# Substitutions in a minibinder against a RelE/ParE family toxin

The target is a type II toxin-antitoxin system RelE/ParE family toxin from Chloroflexota: MYELRFLDAALDDLKRLDKGVARRVISRLDWLSVNFELLTPESLTGVLSDFYKFRVGDYRVIYQTLPEERIIIVHAIGHRRDIYRNG

The starting minibinder, 82 residues long: QLDRILRRIRREILKNSSAAKTLRRFVRAALAVQGDPDGSGKLRRELRRAARRLYRIMSPALKFDDRERRIFEEALERIIDQ

In silico complex, binder last:
């Protein structure tokens, strides 16, 4: 299984969510970290090939994997309307 | 060659919050363009700006030589042009 870590900015994203949504996002990310090796998630291309999107209802999580270290690093969490346009 | 550069970047963001923040901005900008590929030039300008900033932070932080710089630049341009 993978260890779950958050960038500081992703922790800030998490704090801005409604408490129920934040709890649900964390629960789904814990599931992802346990099950990641059994999944074939679609990565982004090229230089972003280590990055993935993860859906939690109307919310999205952008994360990166470090397969050798077995670490998932959460980069961003946000509503699907906002996650891409806030950059 | 690119895989080696990407591994070095991954290790850098674990210990350098400025590098991590810059990479986050680049990734979000790239995803914005992918979600709206026929969209305004504004999204592509933001992506180009984020890529330049990422290059400026990572090149000295990882002490890229000339070959590594060119490989990284070309990879960034491919993302911007898609």
């Amino acid at each position: 299984m993978y260890e779950l870590r958050f960038l500081d900015a992703a922790l800030d994203d998490l704090k801005r969510l409604d408490k129920g949504v934040a709890r649900r996002v964390i629960s789904r990310l814990d599931w992802l970290s346990v099950n990641f090796e059994l999944l074939t998630p679609e990565s982004l291309t090229g230089v972003l090939s280590d990055f993935y999107k993860f859906r939690v209802g109307d919310y999205r999580v952008i994360y990166q994997t470090l397969p050798e270290e077995r670490i998932i690093i959460v980069h961003a969490i946000g509503h699907r309307r906002d996650i891409y346009r806030n950059g | 060659q690119l895989d080696r550069i990407l591994r070095r970047i991954r290790r850098e963001i674990l210990k350098n919050s400025s590098a991590a923040k810059t990479l986050r901005r680049f990734v979000r900008a790239a995803l914005a363009v992918q979600g709206d590929p026929d969209g305004s030039g504004k999204l592509r300008r933001e992506l180009r700006r984020a890529a330049r900033r990422l290059y400026r932070i990572m090149s000295p932080a990882l002490k890229f030589d000339d070959r590594e710089r060119r490989i990284f630049e070309e990879a960034l341009e491919r993302i911007i042009d898609q």

The target site spans strands (including Arg5, Phe51, Ile62, Ile73 and His75), a helical stretch (Ala9 to Arg16) and loops (including Leu44 to Asp50 and Ile83 to Asn86). All structures and binding effects here are computational predictions, not experimental measurements.

Each trial is compared with the reference, the best design so far. The first reference is the starting design, which has no reliable placement on the target.

## Trial 1: L23F

Binder Leu23, in helix 2, has no dependable contacts yet. Phenylalanine here is expected to hurt. The complex stays unresolved, so no interaction explains the loss.

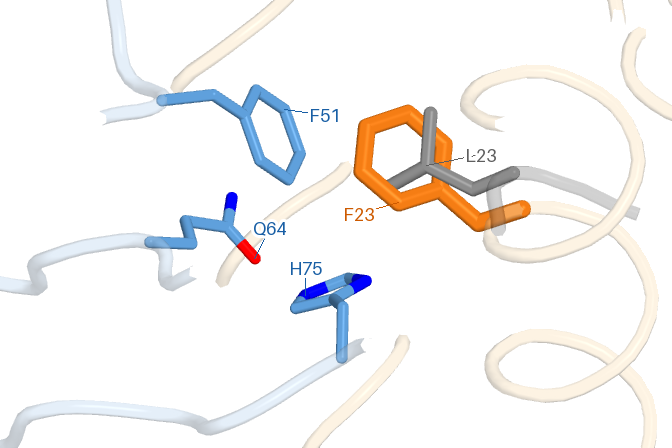
L23F near target Phe51, Gln64 and His75, with the old side chain gray, the new one orange and target residues blue. In every panel, a dashed line is a polar contact in that particular model; the text goes by what most predictions agree on, which may be fewer bonds.

## Trial 2: A32S/F72L

This adds a hydroxyl to binder helix 2 and removes a ring from helix 4, both without known partners. The pair is expected to hurt, and placement remains uncertain.

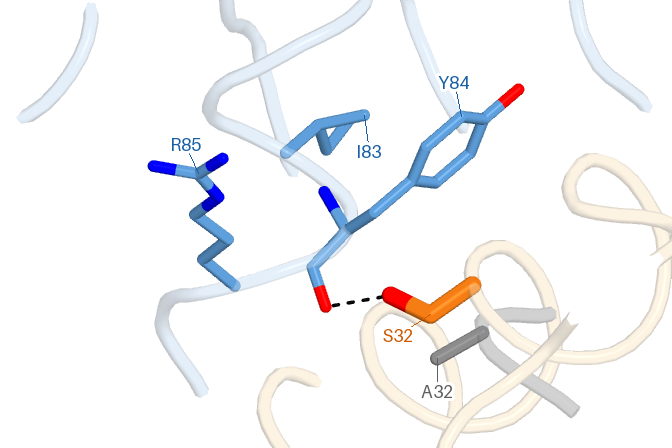
A32S near target Ile83, Tyr84 and Arg85.

## Trial 3: D65S

Binder Asp65, a loop residue with no assigned contacts, loses its charge. The prediction is that this hurts, again without a trustworthy pose to say why.

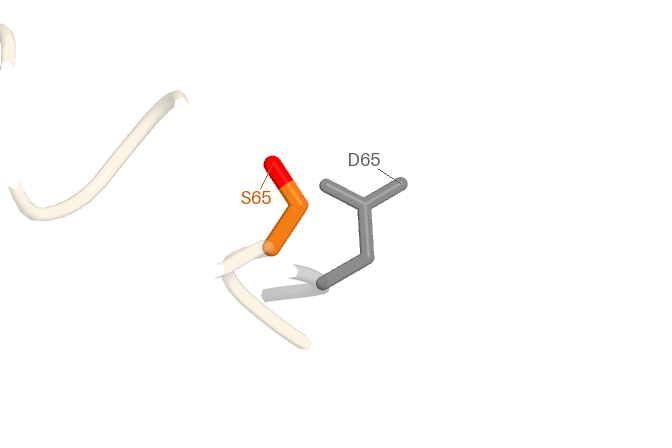
D65S, with no target residue close enough to draw.

## Trial 4: F72A/I79V

Two hydrophobic side chains shrink in the binder's still unplaced helix 4. Together they are expected to hurt. The binder's own packing may suffer, but that is a guess.

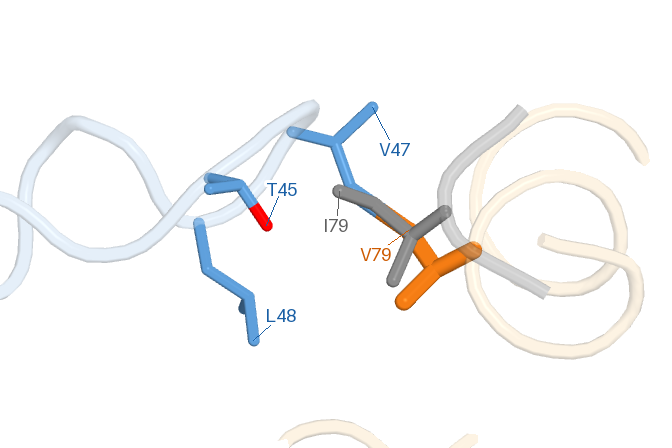
I79V near target Thr45, Val47 and Leu48.

## Trial 5: Q34F

Binder Gln34 in helix 2, also without a known partner, becomes aromatic. This is expected to hurt and leaves the docking unsettled, so the starting design remains the reference.

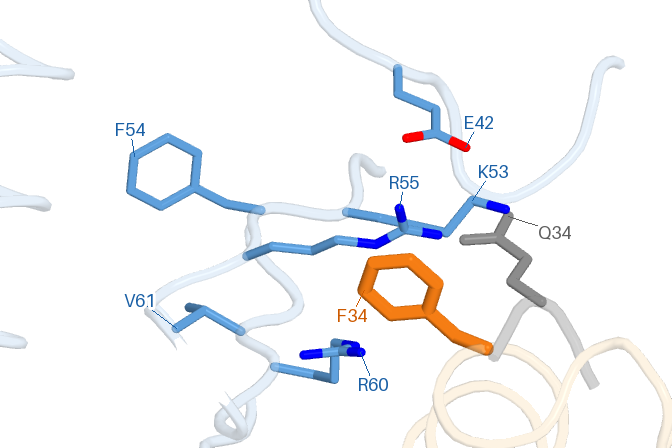
Q34F, with the old binder laid onto the new pose, near target Lys53, Phe54 and Arg55.

## Trial 6: I13V/E46R

Binder Ile13 (helix 1) loses a methyl group and Glu46 (helix 3) reverses charge; neither has established contacts. The pair is expected to help greatly and becomes the reference.

A credible pose appears. Val13 grazes target Leu7, Gln64, Ile73 and His75, while Arg46 hydrogen-bonds to target Asn86 and the Tyr84 backbone. Valine may let the helix sit closer and arginine may tether the loop, but neither is tested alone.

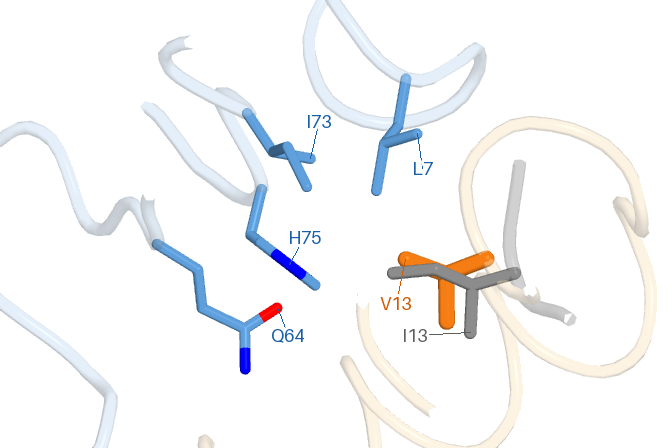
I13V near target Leu7, Gln64, Ile73 and His75.

## Trial 7: R10M/L14I/R28L

In binder helix 1, Arg10 forms a salt bridge with target Asp50, hydrogen-bonds to the Thr65 backbone and touches Gln64 and Leu66, while Leu14 rests on target Arg5 and Ile73. In helix 2, Arg28 hydrogen-bonds to the target's Arg85 backbone. Replacing all three is expected to hurt badly.

Met10 lies against target Gln64, Leu66 and Ile73 without the polar bonds, Ile14 keeps only Ile73, and Leu28 meets Ala76. The causes cannot be separated here, though beta-branched isoleucine may fit worse than leucine.

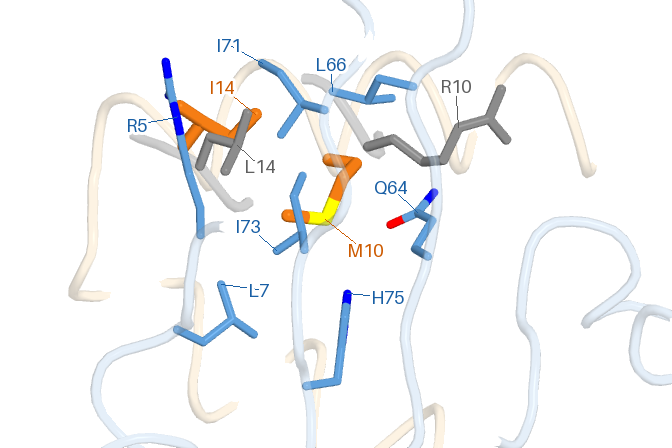
R10M/L14I near target Arg5, Gln64, Leu66 and Ile73.

## Trial 8: L14N/L23F/L31A

Binder Leu14 covers target Arg5 and Ile73, Leu23 meets Phe51 and His75, and Leu31 (helix 2) contacts Leu44, Val47 and Tyr84. These substitutions are expected to hurt severely.

Asn14 and Ala31 only skim the surface, and Phe23 trades target His75 for Leu48. Losing hydrophobic coverage at separate patches probably accounts for much of the drop.

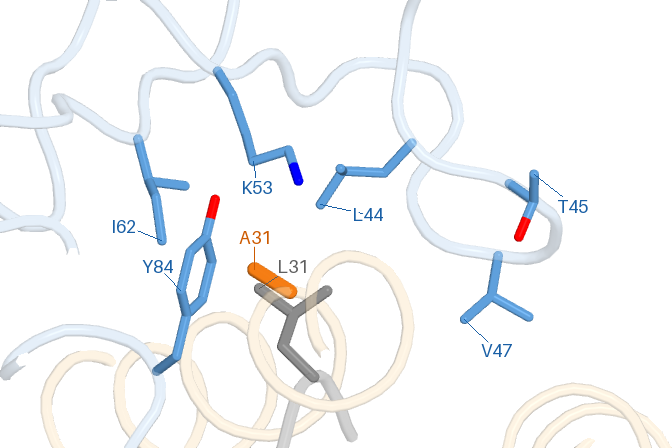
L31A near target Leu44, Val47, Ile62 and Tyr84.

## Trial 9: R28L

Binder Arg28 gives up its hydrogen bond to the target's Arg85 backbone, this time with no accompanying substitution. This is expected to help, and it is carried forward.

Leu28 settles on target Ala76, suggesting that nonpolar contact is worth more here than that bond. Binder Leu6 also shifts from target Asp50 to Val47, and Arg10 reaches Ser49 and Phe51. Trial 7's loss therefore probably arose at position 10 or 14.

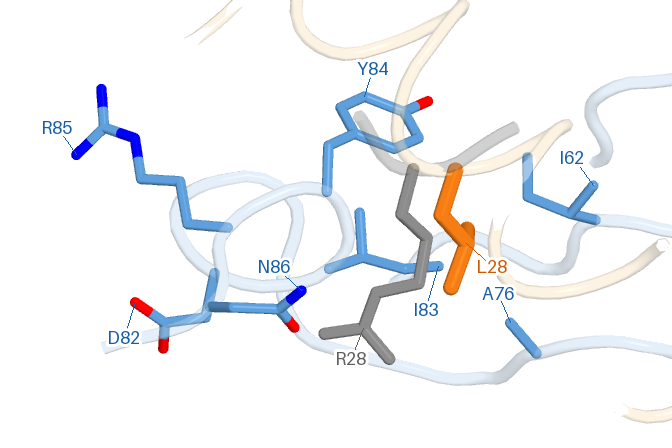
R28L near target Ala76, Tyr84 and Arg85.

## Trial 10: L6R/I79H

Binder Leu6 (helix 1) touches target Val47, and Ile79 (helix 4) touches Leu48. Changing both is expected to hurt.

Arg6 merely brushes target Ser49 and Asp50, His79 moves to Val47, and binder Arg10 loses several interactions. Position 6 giving up Val47 with little in return is a plausible cause.

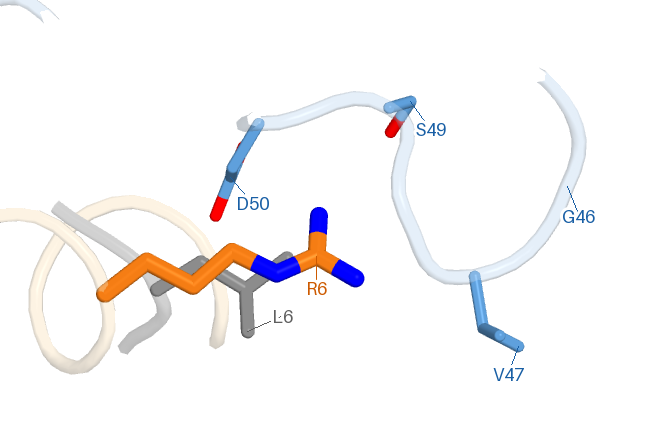
L6R near target Val47, Ser49 and Asp50.

## Trial 11: R10A/A30S/I79H

Binder Arg10 pairs with target Asp50, touches Phe51 and hydrogen-bonds with Ser49 and Gln64. Binder Ala30 (helix 2) and Ile79 both contact target Leu48. The combination is expected to help, and all three substitutions enter the reference.

Ala10 fits against target Gln64 and Leu66, Ser30 has only slight contact with Leu48, and His79 spans Val47 and Leu48. Binder Arg11 gains target Leu66, and Leu28 gains Tyr84. A small residue at position 10 may let the helices reseat, though the credit is shared. The Asp50 salt bridge appears dispensable.

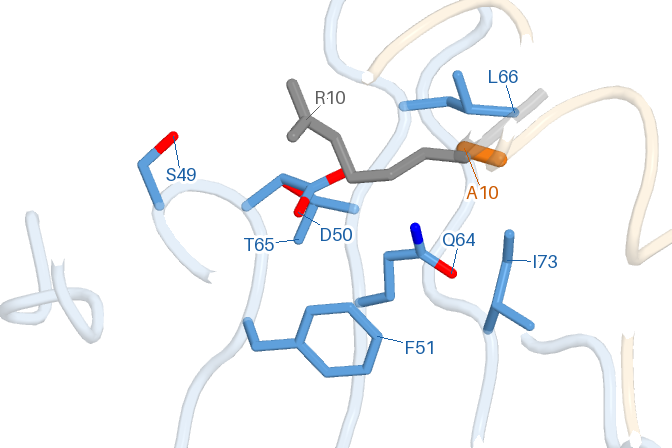
R10A near target Asp50, Gln64 and Leu66.

## Trial 12: R24T/V27Q

In binder helix 2, Arg24 forms a salt bridge with target Asp13, hydrogen-bonds to the His75 backbone and touches Ala9 and Ala76, despite the like charge of nearby Arg16. Binder Val27 nestles among target Leu48, Phe51 and Ile62. The pair is expected to hurt heavily.

The pose becomes unreliable. Threonine lacks arginine's reach and charge, and glutamine brings an amide to a hydrophobic patch; either could be responsible.

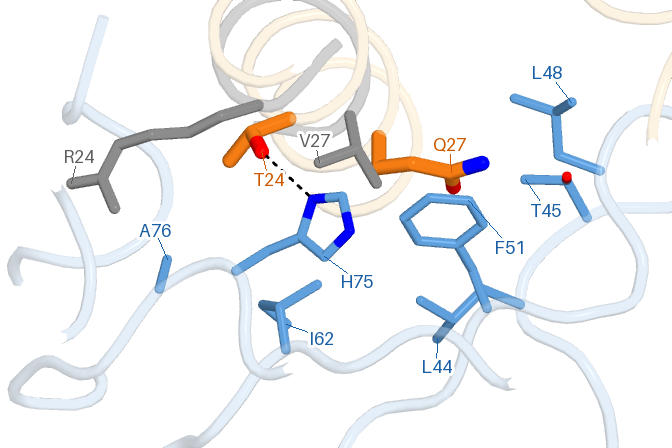
R24T/V27Q near target Leu48, Phe51, Ile62 and His75.

## Trial 13: R24Y/R25W

Binder Arg24 holds target Asp13 and the His75 backbone, whereas neighboring Arg25 has no consistent partner. Making both aromatic is expected to hurt a great deal.

Again the binder cannot be placed with confidence. Both variants lacking Arg24 lose the pose, which suggests it is an anchor, although tryptophan's bulk could contribute.

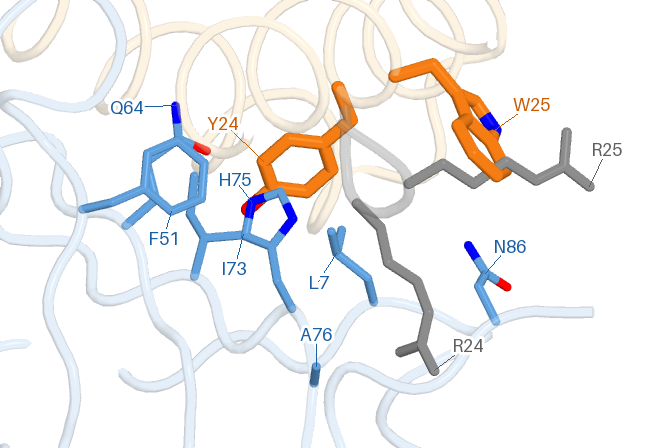
R24Y/R25W, laid onto the earlier design's pose, near target Phe51, His75 and Ala76.

## Trial 14: V13K/V27M

Binder Val13 sits lightly by target Leu7, Gln64, Ile73 and His75, and Val27 contacts Leu48, Phe51 and Ile62. Lengthening both is expected to hurt markedly.

Lys13 finds no lasting partner, Met27 loses target Ile62, and binder Ala10 and Leu14 lose target Gln64 and Arg5, respectively. The longer side chains may push the helices out of position.

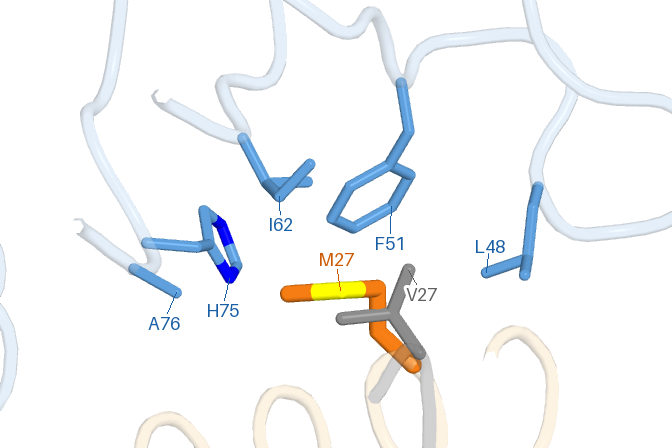
V27M near target Leu48, Phe51 and Ile62.

## Trial 15: L14K/V27L

Binder Leu14 lies on target Arg5 and Ile73, with Val27 still in its hydrophobic patch. These substitutions are expected to hurt sharply.

Lys14 loses that packing and places a positive charge beside target Arg5, a likely source of repulsion. Leu27 keeps target Phe51 and Ile62 but exchanges Leu48 for Leu44 and His75, so its own effect is unclear.

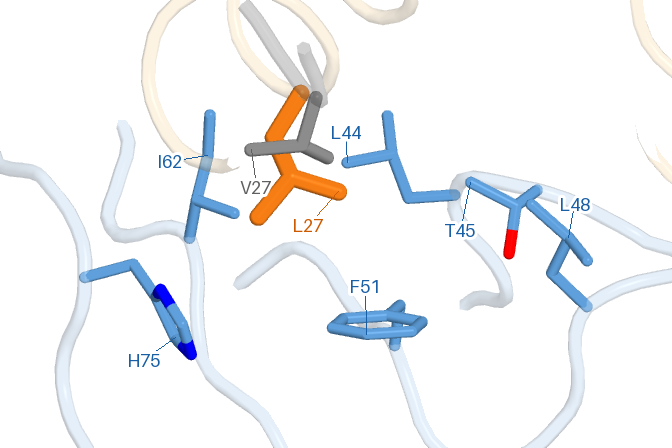
V27L near target Leu44, Phe51, Ile62 and His75.

## Trial 16: L6K/R46E

Binder Leu6 touches target Val47, and Arg46 hydrogen-bonds to the target's Tyr84 backbone. The pair is expected to make little difference, so the reference stays.

Unlike arginine in trial 10, Lys6 retains target Val47, adding contact with Asp50 and hydrogen bonds to Ser49 and the Gly46 backbone. Binder Glu46 makes no persistent contact. Either lysine offsets that loss, or Arg46 matters little and trial 6 owed more to Val13.

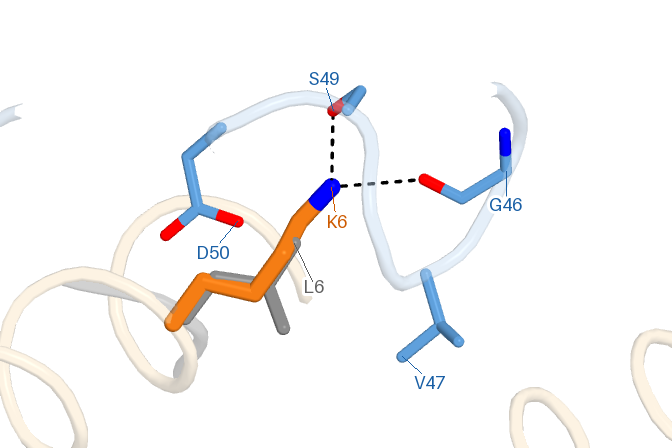
L6K near target Gly46, Val47, Ser49 and Asp50.

## Trial 17: L31M

Binder Leu31 contacts target Leu44, Ile62 and Tyr84. Methionine is expected neither to help nor to hurt appreciably, and is not adopted.

Met31 keeps those partners and adds target Lys53, so a similarly sized hydrophobic side chain seems sufficient.

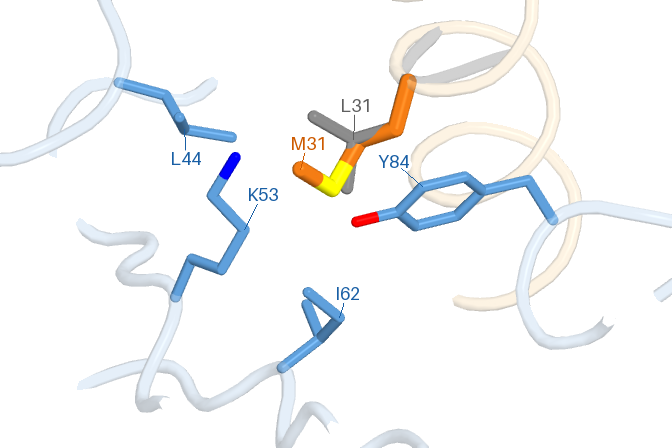
L31M near target Leu44, Lys53, Ile62 and Tyr84.

## What this target wants from a binder

The best design comes from trial 11 and carries R10A/I13V/R28L/A30S/E46R/I79H. It has a confidently modelled interface and is expected to bind far better than the start: QLDRILRRIAREVLKNSSAAKTLRRFVLASLAVQGDPDGSGKLRRRLRRAARRLYRIMSPALKFDDRERRIFEEALERHIDQ

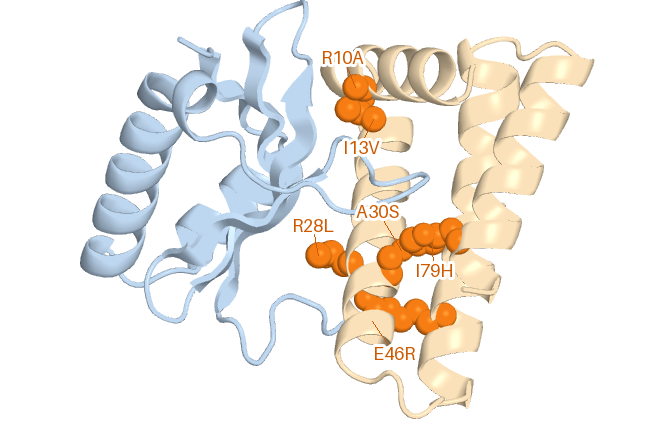
The final complex, with the target pale blue, the binder pale orange and side chains that differ from the start as orange spheres.

The predictions favor a hydrophobic face on binder helix 2: Leu23 on target Phe51 and His75, Val27 among Leu48, Phe51 and Ile62, Leu28 on Ala76 and Tyr84, and leucine or methionine at position 31 against Leu44, Ile62 and Tyr84. Binder Arg24 supplies the apparent polar anchor to target Asp13 and the His75 backbone.

On helix 1, they favor small residues at positions 10 and 13, Leu14 over target Arg5 and Ile73, and Arg11 pairing with target Glu68 and Glu69. Binder Leu6, Phe26 and His79 cover the target's Val47–Leu48 loop.

They disfavor replacing binder Arg24, putting polar or positive residues at position 14, enlarging position 13 or 27, and trimming position 31 to alanine. Those warnings all come from combined substitutions, so each is less certain than the preference for leucine over arginine at position 28.